Designing a minibinder against a Bet v1-like protein

A phenylalanine sits on one strand of our target, a Bet v1-like protein from Marinobacter, offering its aromatic ring to a binder. Nearby strands carry leucines and an isoleucine, with charged residues around them.

The target sequence: MKLSNPRFKEASFVRTTFVATPEHKTTIKDLESPEYWSHVAAQLKPFDKIEVIPEDGSFYAELLVIDVKRAAATVSVLCHHKLCSDKAPEADAEYVMEFSGGHTKWRVKRVSDNEVLKDGMTKDEAQKYLSSHEKAMAA

The starting binder, 67 residues long: SMELARLIREYRSNLRDIYRARDNVLARGAKSPADQKMLARLEKGIAEHEAELDELEAEWEAEGGPS

Predicted complex (target, then binder):
């Protein structure tokens, strides 16, 4: 038996997943600008993944790197989920998730008075909390 | 082996994302030269990942791993 080619790879051939924390008020369209990634392009390879949670927690996105140039990277949006809205979704948006930093720094707050109901959660935990809370309120 | 199974899972995950990116470009109509360039890179990436995954899956089957 001999080692097959796919079992012998430089670790850098396995996809790297990055986390990006854009500044507040950054939009998904800003992220689609190749020049947005200019300062980090040297770290990227085609088909790397970027998980995006802006500083203000306004959305969650996943991006796939398609092409990399010296000072630019072309990305494709795999998913985009709005988490906070400048225009509150009607009555259903009385509670929102917010990202406050780091992987486990999600919180849920009431929009009317900005009271934090729960914090210190992962994204999945916050989504579950918000869904359970909204379901209970709708009953 | 556990390393092989992990590598297969990683290649499958990567390939799923590449397919989704291709589908997103195609859903936009893929009319511009930039879109066509993206599609070409995506199709190449798909072919490369599929070839690597096929080799890994063949090795997994030779080890007697579950399909």
């Amino acid at each position: 038996m001999k080692l097959s080619n796919p079992r012998f790879k430089e670790a850098s051939f396995v996809r790297t997943t990055f986390v990006a924390t854009p500044e507040h008020k950054t939009t998904i369209k800003d992220l689609e600008s190749p020049e947005y990634w200019s300062h980090v392009a040297a770290q990227l390879k085609p088909f790397d993944k970027i998980e995006v949670i802006p500083e203000d927690g306004s959305f969650y996105a996943e991006l796939l790197v398609i092409d990399v140039k010296r000072a630019a990277a072309t990305v494709s949006v795999l998913c985009h989920h709005k988490l906070c809205s400048d225009k509150a979704p009607e009555a259903d948006a009385e509670y929102v998730m917010e990202f406050s930093g780091g992987h486990t720094k999600w919180r849920v707050k009431r929009v009317s008075d900005n009271e934090v109901l729960k914090d210190g959660m992962t994204k999945d935990e916050a989504q579950k909390y918000l869904s359970s809370h909204e379901k209970a309120m709708a009953a | 082996s556990m390393e092989l199974a992990r590598l297969i899972r990683e290649y499958r995950s990567n390939l799923r994302d590449i397919y989704r990116a291709r589908d997103n470009v195609l859903a936009r109509g893929a009319k511009s030269p930039a879109d066509q360039k993206m599609l070409a890179r995506l199709e190449k990436g798909i072919a490369e990942h599929e070839a690597e995954l096929d080799e890994l899956e063949a090795e997994w089957e030779a080890e007697g791993g579950p399909s």

Structures and outcomes here all come from computation, and none is an experimental measurement.

The binder meets the target with two helices. On the first, Asn14 and Asp17 engage the target's Arg15, Ile18 rests against the target's Phe47 and Leu64, and Arg20 and Asn24 hydrogen-bond to the target's backbone. On the second, Met38, Arg41 and Leu42 gather around the target's Ile66. Every substitution is in the binder, and each candidate is compared with the parent, the best design up to that point.

What happens with L4Q, A21E, M38E and L56Q? Prediction: the candidate ranks far worse, and cannot be placed reliably on the target. In the parent, Met38 lies against the target's Ile66 and Thr74, and Ala21 grazes the same sheet. Putting charges on this largely nonpolar surface is plausibly costly, though losing the leucines could also weaken the binder's fold.

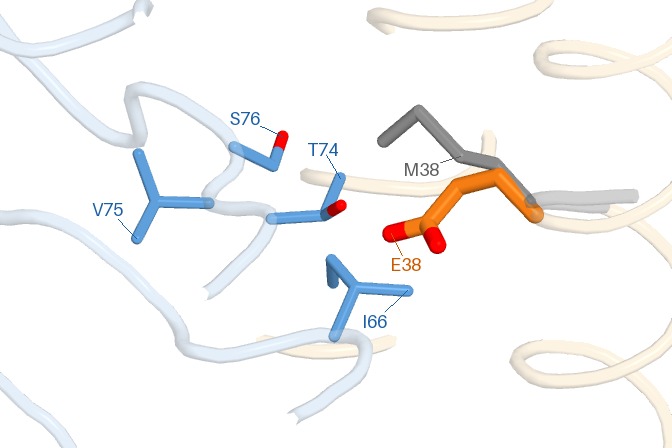
M38E overlaid on the parent's pose near target Ile66 and Thr74, with the old side chain gray, the new one orange and target residues blue. Throughout, dashed lines are the polar contacts of just the one model drawn; the text counts only contacts that most of the models share.

How do D17E, N24E and E55K fare? Prediction: together they are harmless, but bring no gain, so the parent stays. The longer Glu17 keeps the salt bridges to the target's Arg15 and Lys49, while approaching the like charge of the target's Glu62. Glu24 gives up the hydrogen bond to the target's Val77 backbone, which therefore seems dispensable here. Position 55 stays clear of the interface.

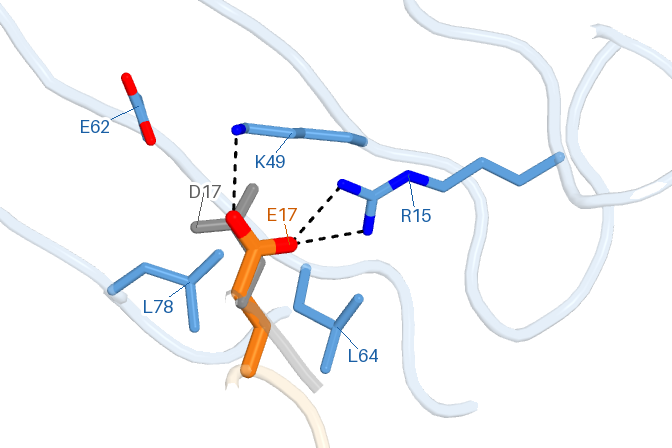
D17E with target Arg15, Lys49 and Glu62.

What about L7F, D17G and E63K? Prediction: they strongly destabilize the complex, leaving no dependable pose. Glycine cannot form Asp17's salt bridges, and it also favors helices poorly. That is the likeliest cause, since the parent's Leu7 only brushes the target and its Glu63 makes no lasting contact.

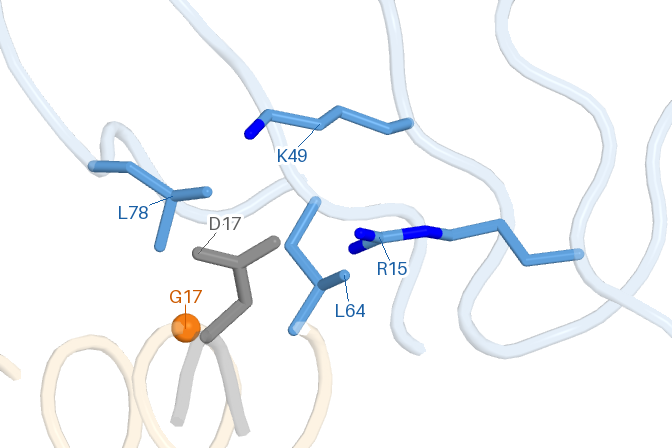
D17G overlaid on the parent's pose, with target Arg15 and Lys49.

Suppose we make R6S, S13E, R20K and N24Q? Prediction: this candidate ranks better and becomes the parent. Lys20 preserves the arginine's contact and backbone hydrogen bond with the target's Leu78. Gln24, longer than asparagine, bonds to the backbone of both Val77 and Leu78 on the target. That reach may help, though no substitution is tested alone. Ser6 stays off the target, Glu13 only skims its Arg15, and the binder's Ile18 slips away from the target's Leu64.

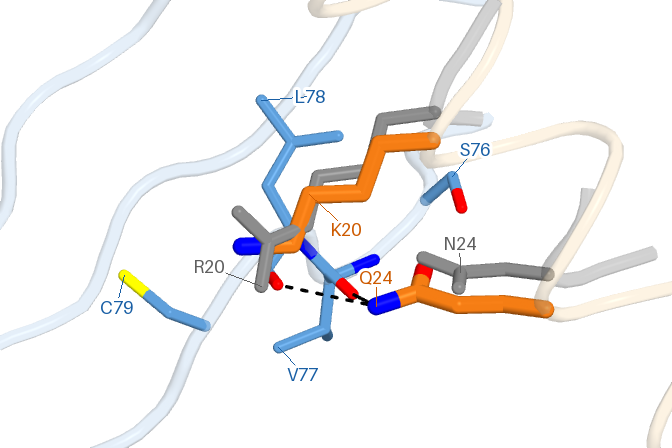
N24Q and R20K beside target Val77 and Leu78.

What do I18M and H49K do? Prediction: the pair improves binding, and both are carried forward. Ile18 touches only the target's Phe47, whereas flexible Met18 also reaches its Leu64, perhaps filling this hydrophobic patch better. The binder's new Lys49 lies against the target's Phe47, as the histidine does. The binder's Asn14 shifts its hydrogen bond from the target's Arg15 to the Phe47 backbone.

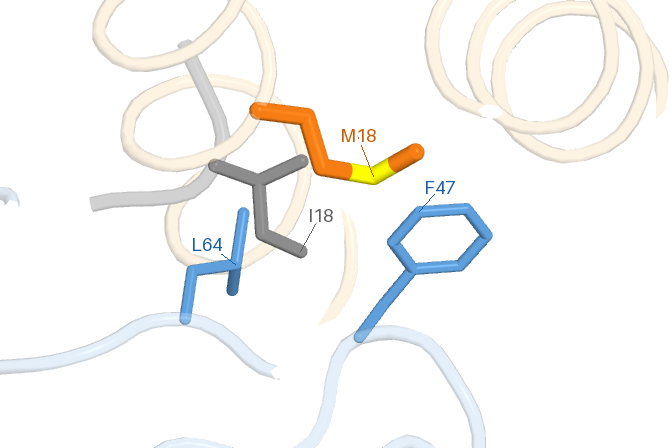
I18M with target Phe47 and Leu64.

Do E10Q and E61K change anything? Prediction: the ranking is about level, and neither is kept. Glu10 touches the target's Ala11 and Val14; Gln10 touches Phe13 and Val14 instead, and hydrogen-bonds to the latter's backbone. Position 61 remains off the interface. An added hydrogen bond need not bring a net gain.

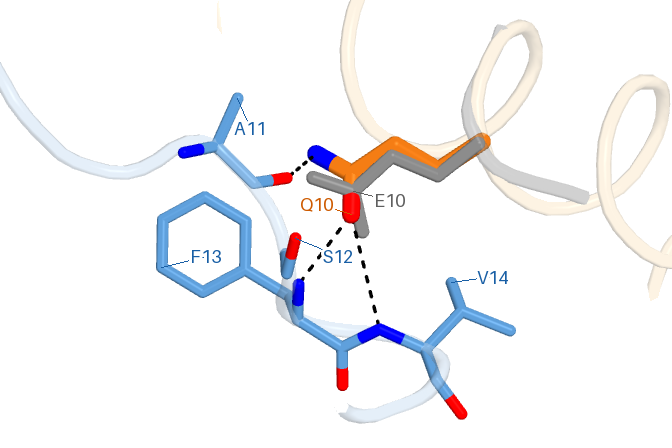
E10Q beside target Ala11, Phe13 and Val14.

Where do Y11G, E13K, N14F and Q24H lead? Prediction: affinity is expected to fall sharply. Gly11 loses the tyrosine's contact with the target's Val14. Phe14 lies against the target's Arg15 and Phe47 but cannot make the asparagine's hydrogen bond, and His24 gives up glutamine's backbone bonds. Lys13 puts a positive charge near the target's Arg15, and Met18 loses the target's Leu64. The blame cannot be divided among so many changes.

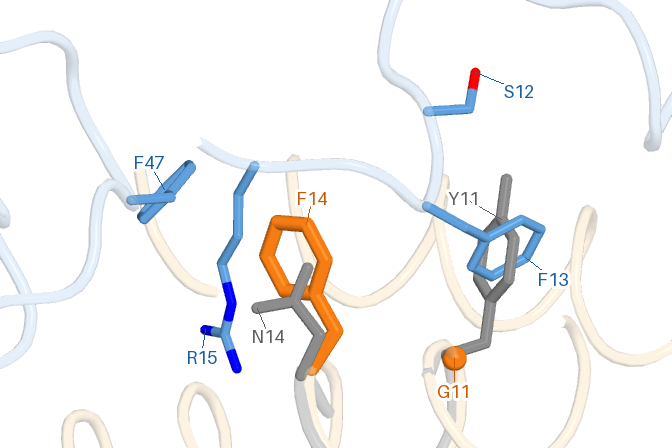
N14F and Y11G near target Phe13, Arg15 and Phe47, with the parent overlaid on the new pose.

And E10L with G45K? Prediction: binding is greatly impaired. Leu10 keeps the target's Val14 but loses its Ala11. Lys45 presses against the target's Phe47, which glycine scarcely meets. The added bulk may nudge the binder aside, since Met18 loses the target's Leu64 and Asn14 switches its hydrogen bond back to the target's Arg15.

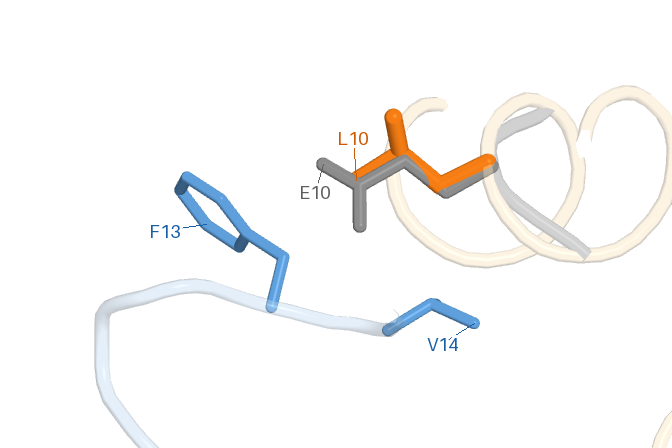
E10L near target Phe13 and Val14, with the parent overlaid on the new pose.

How about S6R, E10M and K49H? Prediction: they are harmless overall, and the parent is unchanged. Arg6 makes no lasting contact, Met10 keeps only the target's Val14, and His49 has just a glancing contact with the target's Phe47. Tolerance of a hydrophobic residue at position 10 casts suspicion on G45K in the previous candidate. Likewise, histidine's uneventful return hints that I18M matters more than H49K.

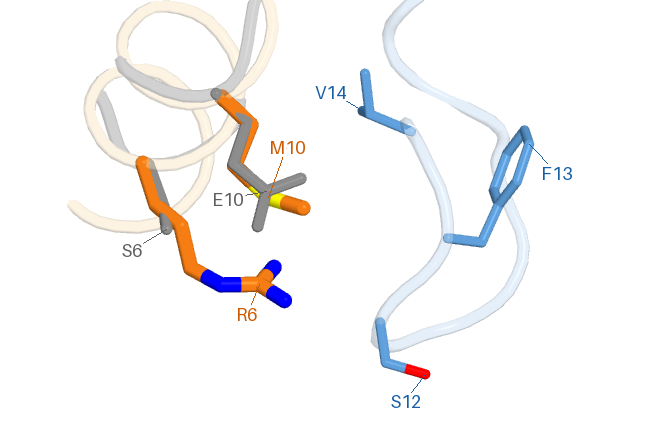
E10M and S6R with target Phe13 and Val14, the parent overlaid on the new pose.

What follows from K20Q and L42M? Prediction: the candidate ranks worse. Gln20 retains lysine's interactions with the target's Leu78, and Met42, like leucine, contacts the target's Ile66. The losses lie elsewhere: Asp17's salt bridge to the target's Lys49, Gln24's bond to its Leu78, and Arg41's contact with its Ile66. Asp17 now touches the target's Leu64, so the binder may sit a little differently.

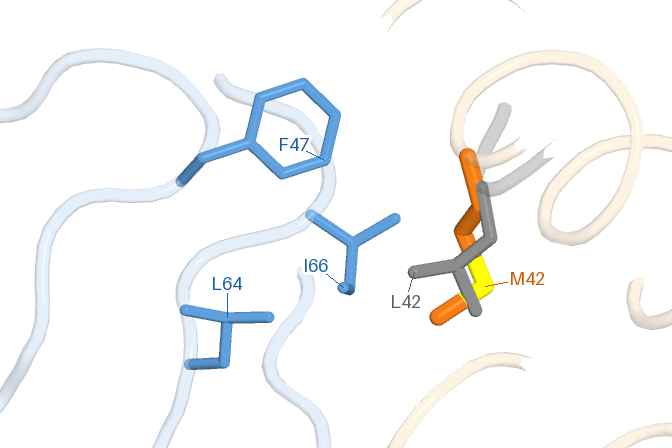
L42M with target Phe47, Leu64 and Ile66.

What if the substitutions are K20V and Q24F? Prediction: they are very harmful, and no trustworthy complex emerges. In the parent, both positions hydrogen-bond to the target's backbone around Val77 and Leu78. Neither new side chain can do so, which probably leaves this strand without a polar partner.

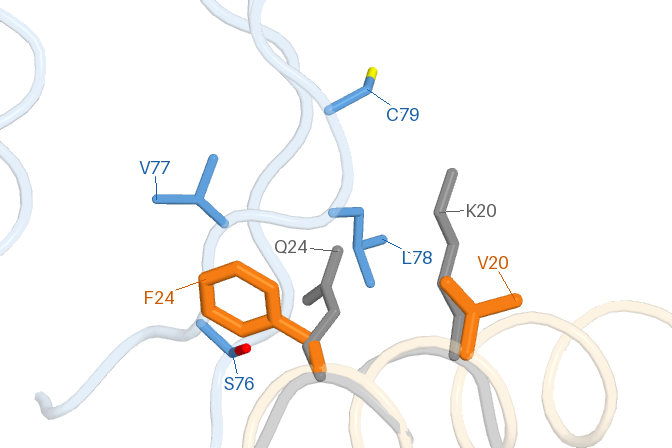
Q24F and K20V overlaid on the parent's pose, beside target Val77 and Leu78.

How does the complex respond to E3I and L42Y? Prediction: it is greatly destabilized. Leu42 touches only the target's Ile66, while Tyr42 adds the target's Phe47 and Leu64 and a hydrogen bond to its Ser76. Position 3 stays away from the target. The contacts do not explain the result, although the large ring could crowd the interface.

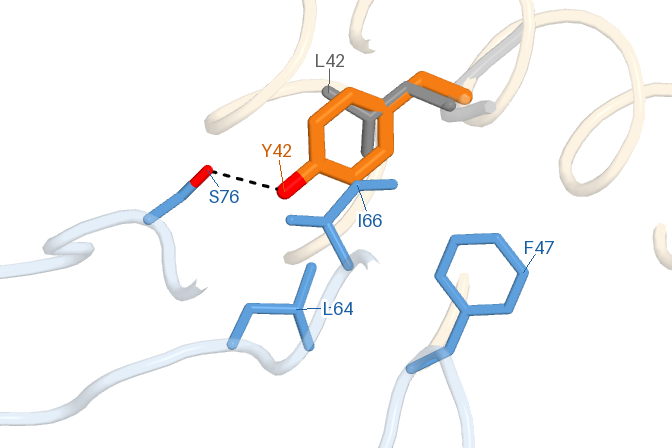
L42Y among target Phe47, Leu64, Ile66 and Ser76.

What comes of E3V, E10Q, E13N and L42Q? Prediction: the candidate ranks far worse and has no reliable placement. E10Q is tolerated in an earlier candidate, and positions 3 and 13 have little to do with the target. Suspicion falls on L42Q, which puts a polar amide where leucine meets the target's hydrophobic Ile66.

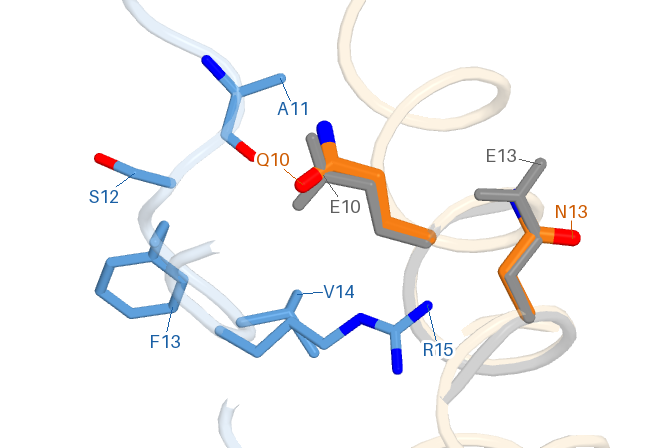
E10Q and E13N overlaid on the parent's pose, near target Ala11, Val14 and Arg15.

What should we expect from E10W, M18V and R41L? Prediction: a large reduction in affinity, with the pose left uncertain. Short, branched valine probably cannot span the target's Phe47 and Leu64 as Met18 does. Leucine cannot keep Arg41's salt bridge to the target's Asp67, and tryptophan adds considerable bulk where Glu10 meets the target's Ala11 and Val14. Any of these could contribute.

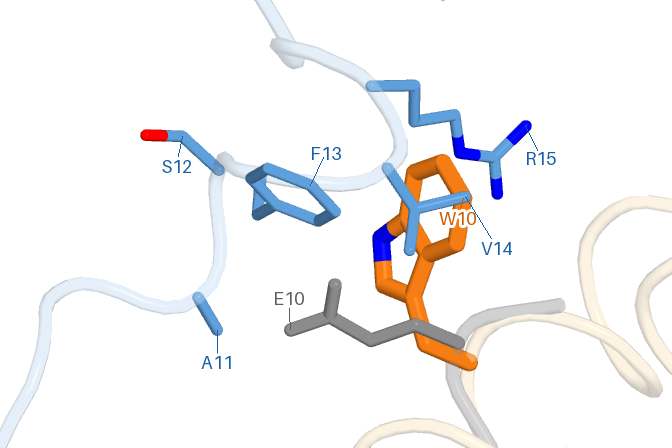
E10W overlaid on the parent's pose, near target Ala11 and Val14.

How do L7M, N14G, D17A and K49I play out? Prediction: they severely impair binding, and no convincing arrangement is found. The parent's Leu7 is peripheral and its Lys49 rests on the target's Phe47. The clearer losses are Asn14's backbone hydrogen bond and Asp17's salt bridges, both from residues that contact the target's Arg15. As with D17G, removing this acid accompanies a steep drop.

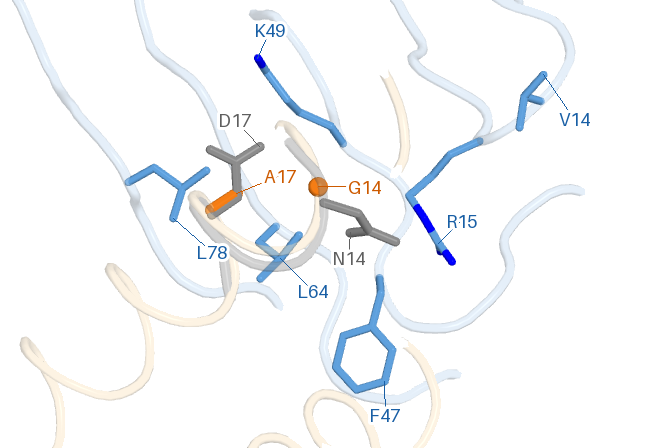
D17A and N14G with target Arg15, Phe47 and Lys49.

What is the effect of E3L, E10V and Q24L? Prediction: the set is harmful. Leu3 makes no lasting contact, and Val10 keeps the target's Val14 but not its Ala11. Leu24 exchanges glutamine's backbone bonds for nonpolar contact with the target's Leu78. That may be a poor trade, although Glu24 loses its bond without evident cost in an earlier candidate.

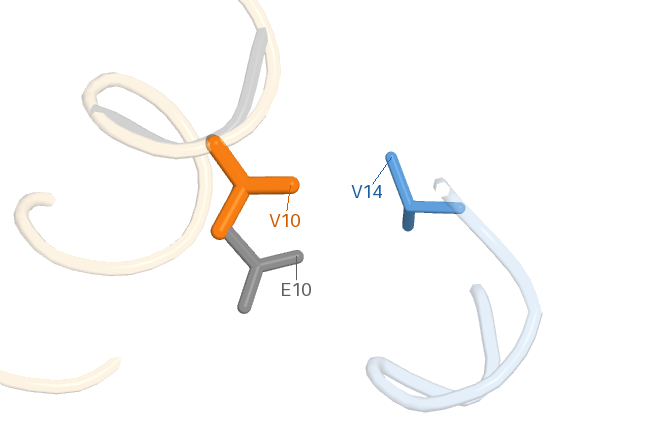
E10V beside target Val14, with the parent overlaid on the new pose.

What do we get from E10Q, E55Q and L56Y? Prediction: they stabilize the complex, giving a new parent. Gln10 keeps glutamate's contacts with the target's Ala11 and Val14, and Gln55 stays off the interface. Leu56 has no lasting partner on the target, but Tyr56 hydrogen-bonds to its Lys9, which the binder's Leu7 now touches too. Since E10Q brings no gain when paired with E61K, the tyrosine is the likeliest contributor.

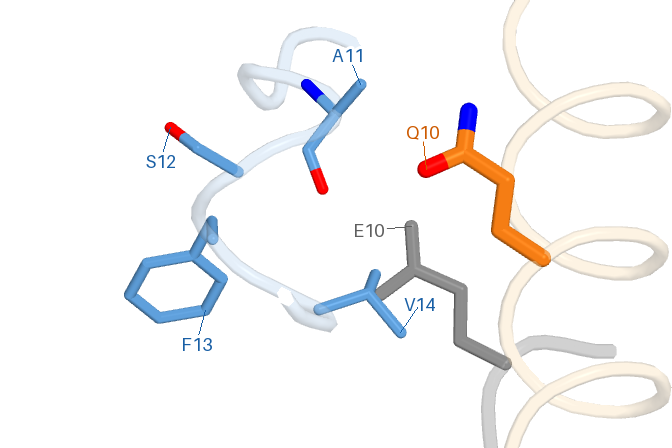
E10Q near target Ala11, Phe13 and Val14.

What happens with L7F and R41H? Prediction: the candidate ranks far worse, without a credible pose, and the parent stands. Arg41 lies along the target's Ile66 and forms a salt bridge with its Asp67; histidine, shorter and mostly neutral, is unlikely to do both. Phenylalanine may also fit poorly where Leu7 meets the target's Lys9. Both positions are changed in other losing candidates, so neither can be singled out.

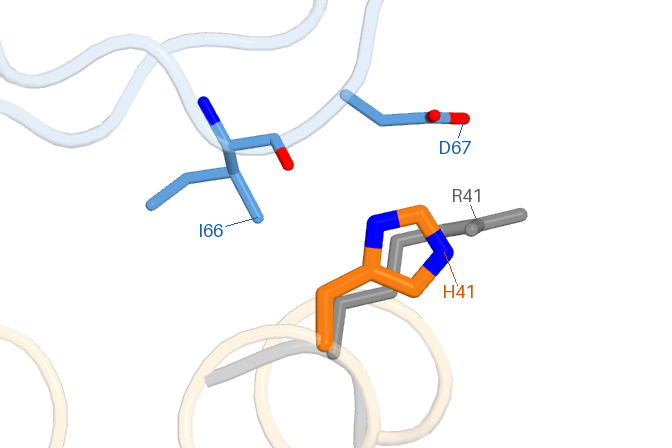
R41H overlaid on the parent's pose, with target Ile66 and Asp67.

The best design overall carries R6S, E10Q, S13E, I18M, R20K, N24Q, H49K, E55Q and L56Y. It ranks far better than the start, and its interface is modelled with confidence. In that model, its Glu59 and Glu63 also form salt bridges with the target's Arg7.

Its sequence: SMELASLIRQYRENLRDMYKARDQVLARGAKSPADQKMLARLEKGIAEKEAELDQYEAEWEAEGGPS

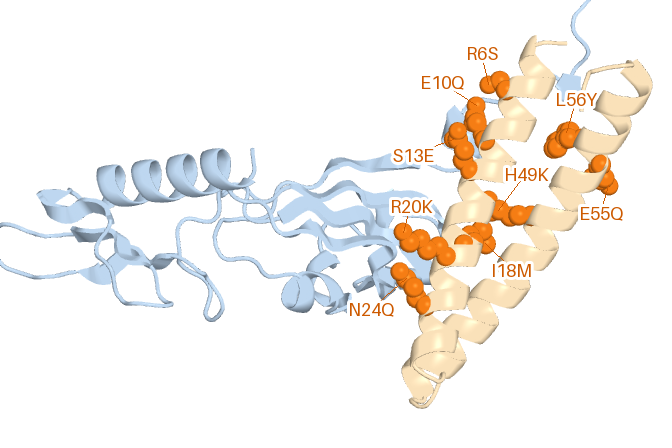
The whole final complex, with the target pale blue, the binder pale orange and side chains that differ from the start as orange spheres.

So what does this target want? The predictions favor nonpolar cover for its Phe47, Leu64 and Ile66, supplied by the binder's Met18, Met38 and Leu42. Around that patch, they favor an acid at binder position 17 for the target's Arg15 and Lys49, and arginine at 41 for its Asp67. They also favor hydrogen-bonding side chains: the binder's Asn14, Lys20 and Gln24 for the target's backbone, and Tyr56 for its Lys9. Binder position 10 is more forgiving, accepting glutamate, glutamine or methionine.

The predictions disfavor candidates that put charges at binder positions 21 and 38, replace Leu42, add bulk at 45, remove the charge at 17 or 41, or make 20 and 24 hydrophobic. Because the substitutions come in groups, these preferences for individual positions remain inferences.